The target is the archaeal ribonuclease VapC.

Target sequence: MTETIVFDTEPLIAYLDDEPGSDTVEAWIDRVASGEVEGYVSPVTKTEVLYVGSRVGFRPGAVRASLERLEELGVTVSDPRACWDSAAALKEAYTMALGDAYALATADAVGGTLLVGADDDFDEVDADIVRFRDEPA

Starting minibinder sequence: SEALKRLAKIEERFKKFLSSIRPDLTDDQAKDLRDEFEAKLGGVQNLETLEKGKKEMKKVLVKLAKKVDGVSIVALHDMLRN

Predicted structure:
Amino acid sequence: MTETIVFDTEPLIAYLDDEPGSDTVEAWIDRVASGEVEGYVSPVTKTEVLYVGSRVGFRPGAVRASLERLEELGVTVSDPRACWDSAAALKEAYTMALGDAYALATADAVGGTLLVGADDDFDEVDADIVRFRDEPA
Amino acid sequence: SEALKRLAKIEERFKKFLSSIRPDLTDDQAKDLRDEFEAKLGGVQNLETLEKGKKEMKKVLVKLAKKVDGVSIVALHDMLRN
């Protein structure tokens, strides 16, 4: 049975900006590229990576090129039409940002694990998550 | 040695990587990038110095992605892979 991982914003930014935990995120991406793991990313996460990447200093074209390459390596862009209503339910049930709710809803929809950072908002969520680091950058 | 074999592959991938981003670089930026590659990796004789040179080269390329639109950070990780 093939393992499935969904990439959230924080791990992708850490990977791009070479933050603590970047090597762990790289290892997940390598496993997707080899076909060992199925990888997904929500369009909402891509949107967040673009503007957060800009805030940490990257040129928008560099972030776009990076997201395109990630998809070429095998990361599938999920269909938000499959999970918009479950994202609403998660947002209502937990204290979390809308982007986090879409990330969790995406993981549920594809039957996968969400790769997150150190955000405490996930501490109480009854969901399948894995953290790439224990402390924020 | 294993380090020299890995460096030879990285050198080949660097040429392809530089070619792919060359339209987004000035002549000076392209020259500087080639000089940085030689400075960080051009004399590597063992795995320890190879890994150090790769980490230093990654820092150079992440900084470049903050100045130039065409630099894929994912592609630079691919270029530096063992």
């Amino acid at each position: 049975m093939t393992e499935t991982i969904v990439f959230d914003t924080e791990p992708l930014i850490a990977y791009l900006d070479d933050e603590p935990g970047s090597d762990t995120v790289e290892a997940w991406i390598d496993r997707v590229a080899s076909g060992e793991v199925e990888g997904y990313v929500s369009p909402v996460t891509k949107t967040e990576v673009l503007y957060v990447g800009s805030r940490v200093g990257f040129r928008p074209g560099a972030v776009r090129a990076s997201l395109e390459r990630l998809e070429e390596l095998g990361v599938t862009v999920s269909d938000p039409r499959a999970c918009w209503d479950s994202a609403a339910a998660l947002k209502e049930a937990y204290t979390m940002a809308l982007g986090d709710a879409y990330a969790l809803a995406t993981a549920d929809a594809v039957g996968g694990t969400l790769l997150v950072g150190a955000d405490d908002d996930f501490d109480e969520v009854d969901a399948d998550i894995v953290r790439f680091r224990d402390e924020p950058a | 040695s294993e380090a020299l074999k890995r460096l030879a592959k990285i050198e080949e991938r660097f040429k392809k990587f530089l070619s792919s981003i060359r339209p987004d670089l000035t002549d000076d930026q392209a020259k500087d990038l080639r000089d940085e590659f030689e400075a960080k990796l051009g004399g590597v004789q063992n795995l320890e110095t190879l890994e150090k040179g790769k980490k230093e080269m990654k820092k150079v390329l992440v900084k470049l992605a903050k100045k130039v639109d065409g630099v894929s950070i994912v592609a630079l990780h691919d270029m530096l892979r063992n």

Every structure here is predicted, and every outcome is inferred from those models, with nothing measured.

What happens when binder lysine 66 goes to phenylalanine and valine 74 to tyrosine?

Result: The pair is predicted to be strongly deleterious, so the starting design remains the incumbent, the best so far. Lys66, in helix 3, forms a salt bridge with target Asp17, hydrogen-bonds to the Val56 backbone and lies against Gly57 and Phe58. Binder Val74, in helix 4, rests on target Ser66 and Arg69. With both aromatics present, the binder cannot be placed reliably, and neither swap can be blamed alone.

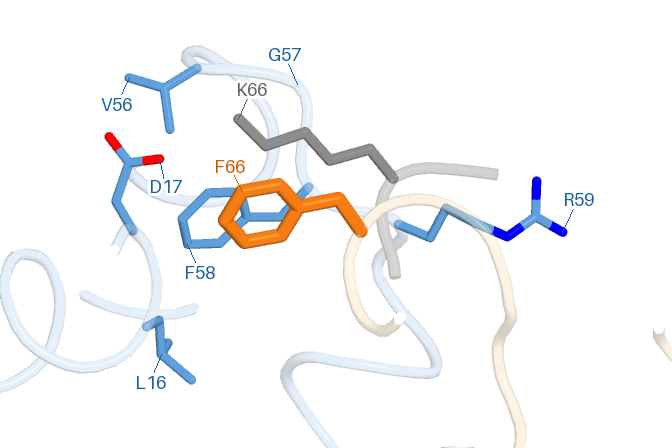
Binder lysine 66 to phenylalanine, with the old side chain gray, the new one orange, and target residues including Asp17, Val56 and Phe58 blue. Dashes in these pictures mark polar contacts in a single prediction; the text counts only contacts that most of the models share.

How does the binder fare with aspartate 78 to glutamine?

Result: This swap is computed to be favorable and is carried forward. The helix 4 position gives up a salt bridge with target Arg69 and settles against Leu73. The longer, neutral side chain may suit this spot because it reaches a nonpolar surface, while an exposed salt bridge often contributes little.

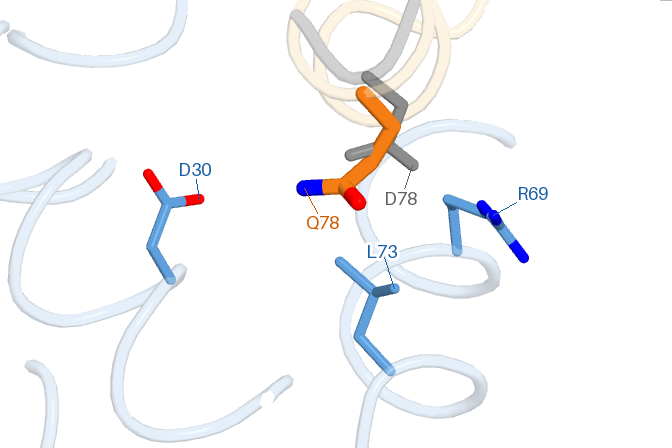
Binder aspartate 78 to glutamine, beside target Asp30, Arg69 and Leu73.

What does isoleucine 73 to lysine do in the binder's helix 4?

Result: It is predicted to be highly deleterious and is dropped. Ile73 nestles against target Leu16 and Phe58 while its backbone hydrogen-bonds to Ser66. The lysine candidate has no dependable binding orientation, probably because a charged group is costly to bury in this hydrophobic patch.

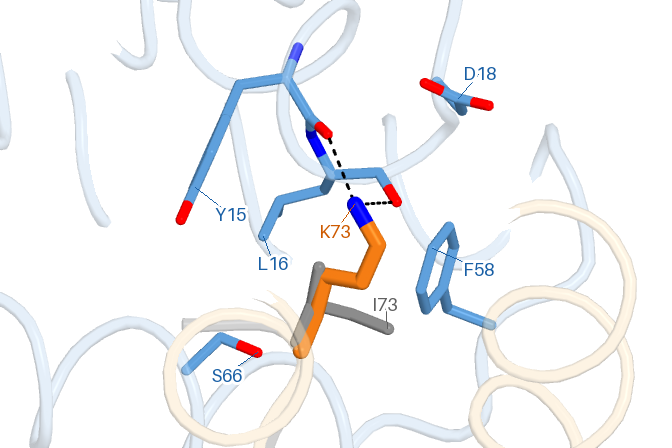
Binder isoleucine 73 to lysine, with target Leu16, Phe58 and Ser66.

What about binder lysine 66 to asparagine?

Result: The candidate is computed to be very unfavorable, and the incumbent stays. Asn66 only grazes target Gly57, Phe58 and Arg59, losing the Asp17 salt bridge and the bond to the Val56 backbone. A short, neutral amide seems to lack the reach and charge that this site favors.

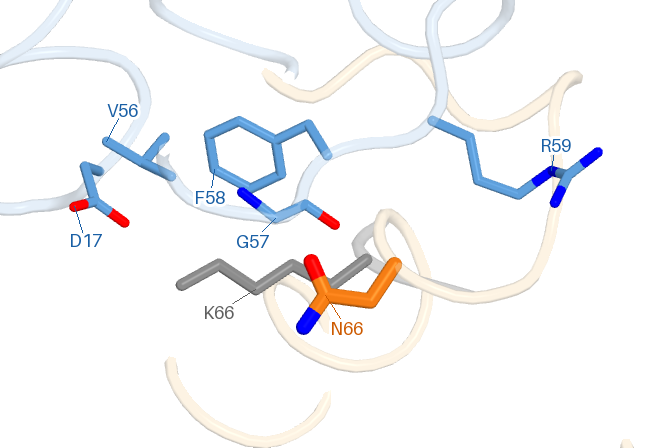
Binder lysine 66 to asparagine, near target Asp17 and Val56 through Arg59.

What follows from alanine 65 to glycine in the binder's helix 3?

Result: The swap is predicted to be beneficial and joins the incumbent. Removing the methyl group ends this position's packing against target Phe58 but preserves its backbone hydrogen bond with Arg59. Elsewhere, binder Lys58 gains a salt bridge with target Asp23, binder His77 a hydrogen bond to the target's Leu16 backbone, and binder Gln78 a hydrogen bond to target Arg69. Glycine may let the helix seat itself a little differently.

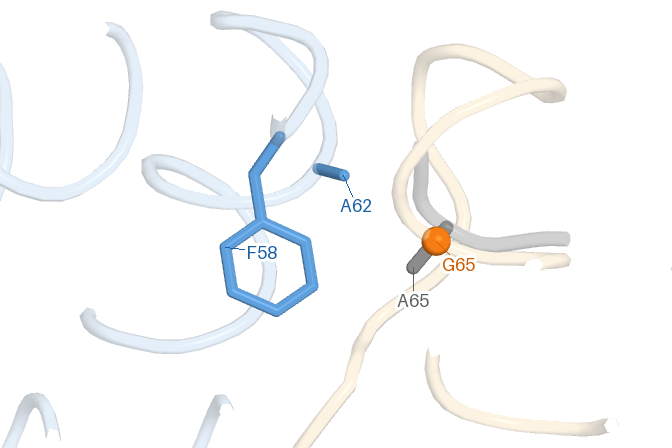
Binder alanine 65 to glycine, with target Phe58 and Ala62.

How does binder lysine 66 to arginine compare?

Result: Arginine is computed to be unfavorable, so lysine stays. Arg66 reproduces the contacts with target Asp17, Val56, Gly57 and Phe58. However, binder Asp69 and His77 lose their hydrogen bonds to the backbones of target Ala62 and Leu16, respectively. Keeping the charge costs less than asparagine does, but the broader guanidinium group may disturb the surrounding fit.

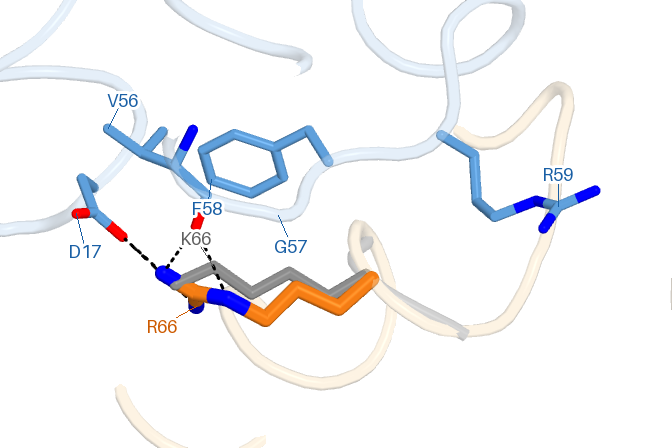
Binder lysine 66 to arginine, alongside target Asp17, Val56 and Phe58.

What is the effect of leucine 76 to glycine in the binder's helix 4?

Result: Predicted to be beneficial, this candidate becomes the incumbent. Neither residue makes lasting contact with the target. Binder Asp69 gains a salt bridge with target Arg59 and loses its bond to the Ala62 backbone, while binder Gln78 switches its hydrogen bond from target Arg69 to Asp30. The effect appears indirect, and the contacts do not clearly explain it, particularly as glycine usually destabilizes helices.

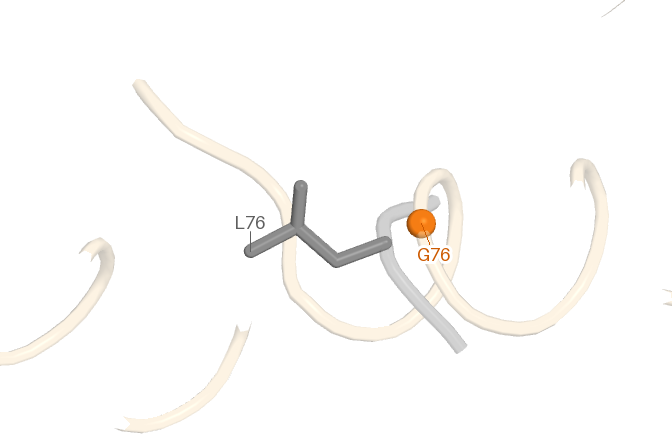
Binder leucine 76 to glycine, with no target residue near enough to draw.

What if binder aspartate 69 goes to asparagine?

Result: The swap is predicted to be strongly deleterious and is not kept. From the loop between helices 3 and 4, Asp69 lies against target Arg59 and Gly61, pairing with the former's charge and hydrogen-bonding to the latter's backbone. Asn69 merely brushes this region. Binder Gln78 also loses its bond to target Asp30, and a new salt bridge from binder Arg81 to target Glu26 does not compensate. Since aspartate and asparagine are similar in size, the negative charge probably matters.

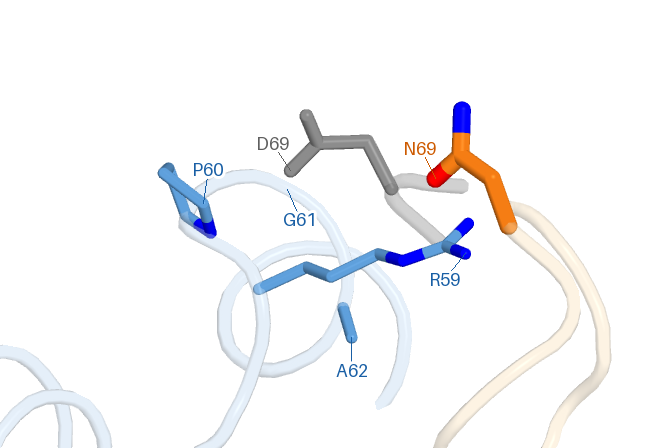
Binder aspartate 69 to asparagine, facing target Arg59, Pro60, Gly61 and Ala62.

What comes of returning binder glycine 65 to alanine?

Result: The reversal is computed to be unfavorable, and glycine remains. Alanine again touches target Phe58 and keeps the backbone bond with Arg59, but binder Val74 loses contact with target Leu70. Both directions of this swap agree, suggesting that the methyl group makes its local contact at the expense of the wider fit.

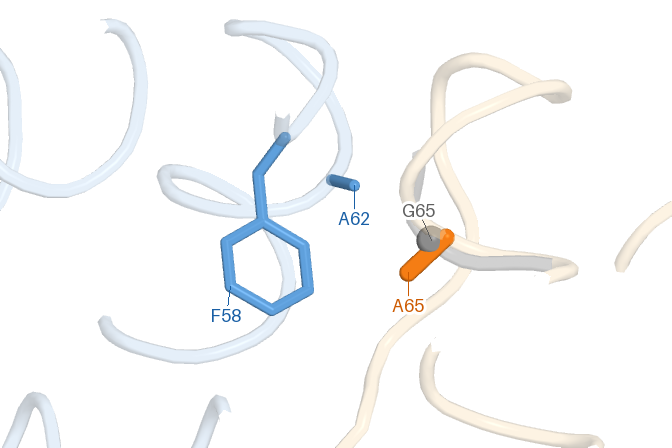
Binder glycine 65 to alanine, next to target Phe58 and Ala62.

How does valine 62 to arginine play out in the binder's helix 3?

Result: It is predicted to be neutral, leaving the incumbent in place. Like valine, arginine rests against target Asp17 and Phe58, and it adds a salt bridge with Asp17 and a hydrogen bond to that residue's backbone. Binder Ala75 now meets target Arg69, while binder His77 loses its bond to the target's Tyr15 backbone. The cost of ordering and desolvating arginine may cancel the gains.

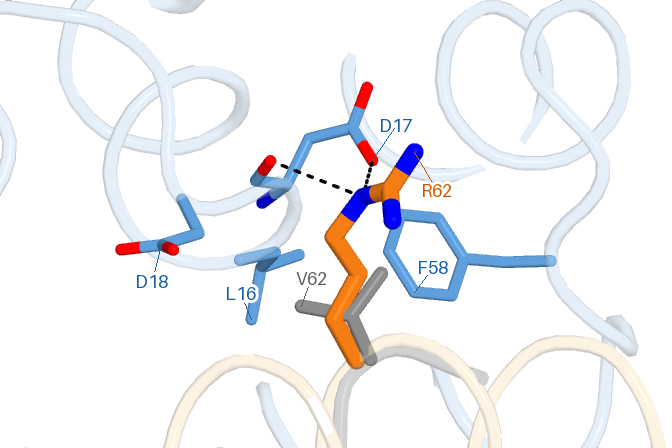
Binder valine 62 to arginine, with target Leu16, Asp17, Asp18 and Phe58.

And binder glutamine 78 to serine?

Result: This candidate is computed to be highly unfavorable and is set aside. Gln78 hydrogen-bonds to target Asp30 and leans on Leu73, whereas the serine variant yields no trustworthy arrangement of the complex. Serine is plausibly too short to reach these partners, and it lacks the charge with which aspartate engages target Arg69.

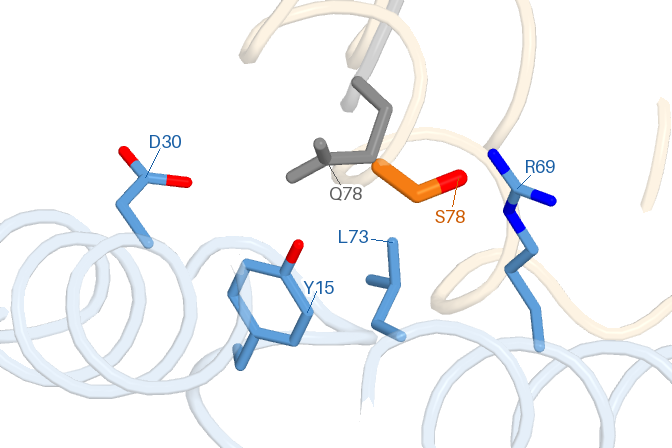
Binder glutamine 78 to serine, overlaid on the incumbent's pose near target Asp30, Arg69 and Leu73.

What does histidine 77 to tyrosine change in the binder's helix 4?

Result: Tyrosine is predicted to be strongly deleterious, so histidine is retained. Both rings lie against target Tyr15 and hydrogen-bond to its backbone, and tyrosine also bonds to the Leu16 backbone. Farther away, binder Asp69 loses its salt bridge with target Arg59, and binder Gln78 its bond to target Asp30. The longer side chain may displace the binder, though the local contacts do not explain so large a penalty.

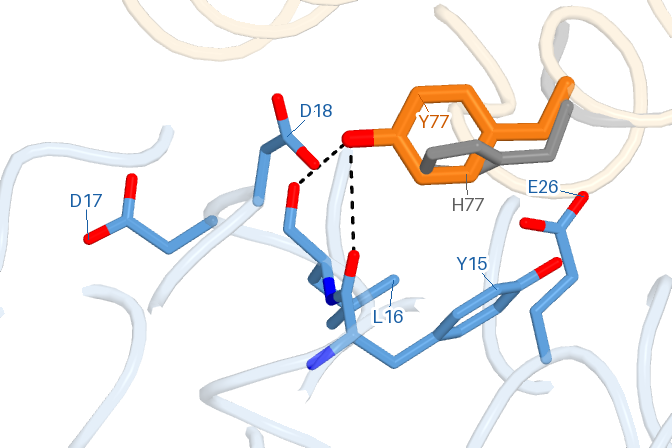
Binder histidine 77 to tyrosine, beside target Tyr15, Leu16 and Glu26.

How do valine 68 to alanine and serine 72 to glycine fare together in the binder's loop?

Result: The combination is computed to be very unfavorable, and neither swap is kept. Position 68 only skims the target before and after, while Gly72 retains just a trace of serine's contact with target Ala65. In helix 3, binder Val62 parts from target Asp17 and Phe58, and the backbone bond with target Arg59 moves from binder Gly65 to Lys66. A looser loop may let the helix slip, but the swaps' separate roles are unknown.

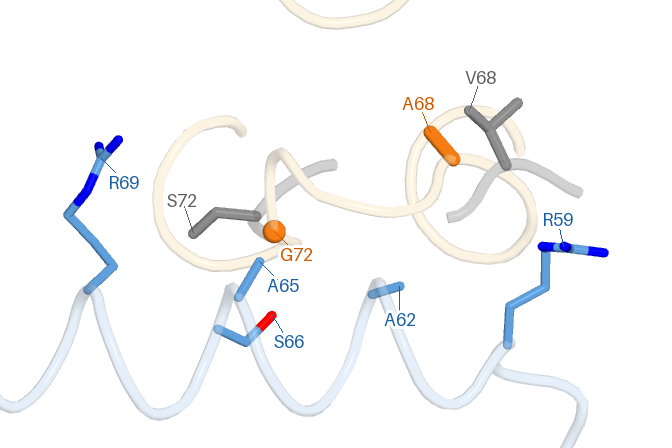
Binder valine 68 to alanine and serine 72 to glycine, with target Arg59, Ala62, Ala65 and Ser66.

What happens with binder valine 74 to histidine?

Result: The swap is predicted to be highly deleterious, and the incumbent holds. Valine sits among target Tyr15, Ser66, Arg69 and Leu70. Histidine keeps these neighbors, hydrogen-bonds to Tyr15 and extends to Leu73, and binder Arg81 gains a salt bridge with target Glu26. Yet binder Gln78 loses its own contact with target Leu73. A larger, polar ring may crowd a site suited to a compact hydrophobic group.

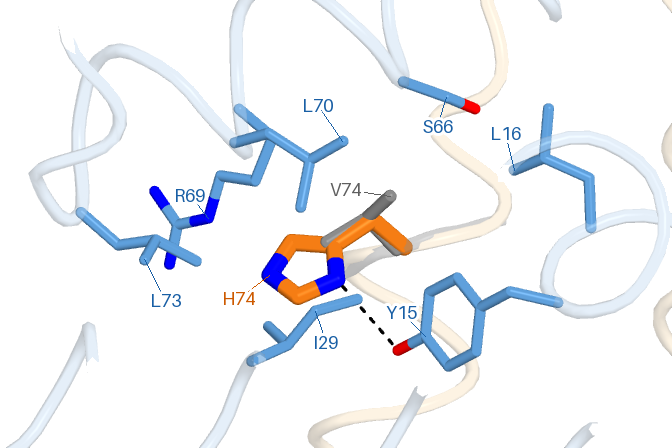
Binder valine 74 to histidine, among target Tyr15, Ser66, Arg69, Leu70 and Leu73.

What about binder aspartate 24 to leucine together with glutamine 78 to histidine?

Result: The pair is computed to be favorable, and both swaps enter the incumbent. Position 24, in helix 1, has no persistent target contact in either form. His78 preserves the hydrogen bond to target Asp30 and the packing against Leu73. Binder Ala75 gains contact with target Arg69, and binder Asp69 bonds to the target's Ala62 backbone while giving up its Arg59 salt bridge and Gly61 packing. Although only His78 is at the interface, neither swap is tested alone, so the credit cannot be assigned.

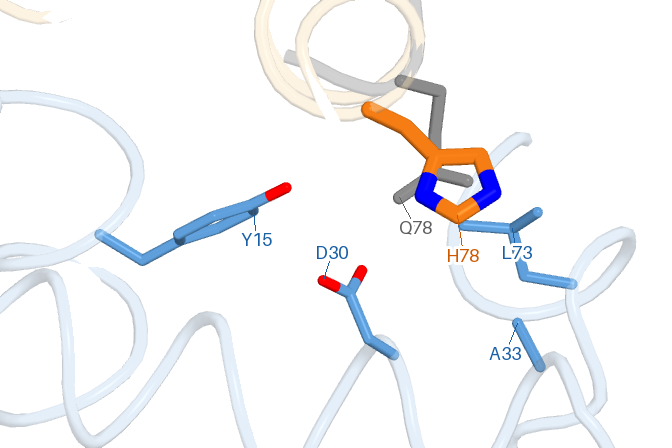
Binder glutamine 78 to histidine, near target Tyr15, Asp30, Ala33 and Leu73.

How does the binder respond to lysine 67 to leucine in helix 3?

Result: The swap is predicted to be neutral and is not adopted. Either side chain makes only glancing contact with target Arg59, which may be why exchanging a charge for a hydrophobic group matters so little.

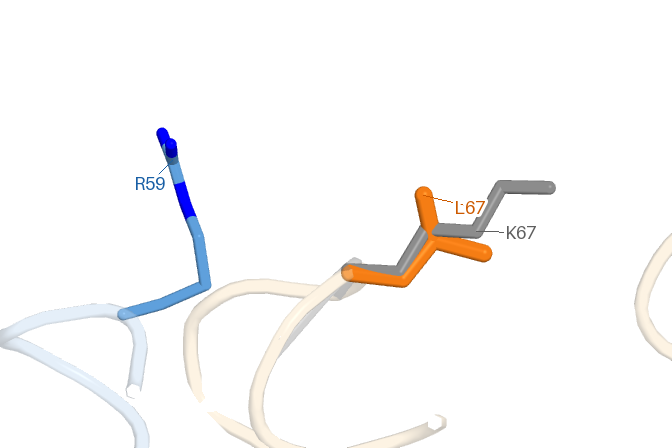
Binder lysine 67 to leucine, beside target Arg59.

Which design comes out best overall?

It combines aspartate 24 to leucine, alanine 65 to glycine, leucine 76 to glycine and aspartate 78 to histidine. It is computed to be far more favorable than the start, with a confidently modelled interface.

Final sequence: SEALKRLAKIEERFKKFLSSIRPLLTDDQAKDLRDEFEAKLGGVQNLETLEKGKKEMKKVLVKLGKKVDGVSIVAGHHMLRN

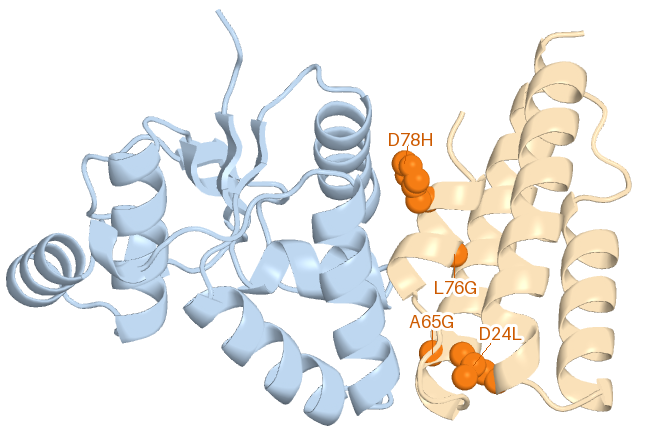
The whole final complex, with the target pale blue, the binder pale orange and side chains that differ from the start as orange spheres.

What does this target want from a binder?

In helix 3, the predictions favor lysine at 66, stretching along target Gly57 and Phe58 to Asp17, and glycine at 65, bonded backbone to backbone with target Arg59. Position 62 accepts valine or arginine, and 67 lysine or leucine. Binder Lys58 pairs with target Asp23 and Glu26, though it is never varied. In the loop, the models prefer aspartate at 69, facing target Arg59 and the Gly61 and Ala62 backbone.

In helix 4, they favor hydrophobic Ile73 against target Leu16 and Phe58, compact Val74 among target Tyr15, Ser66 and Arg69, and His77 against target Tyr15. Position 78 does best with a polar side chain that spans target Asp30 and Leu73, as glutamine and histidine do. Glycine at 76 is favored for unclear reasons.

The predictions argue against lysine at 73, larger rings at 74 or 77, asparagine or arginine at 66, a neutral amide at 69, serine at 78, and trimming 68 and 72 together. They also caution against judging a swap by its new local contacts, since these can come with losses elsewhere in the interface.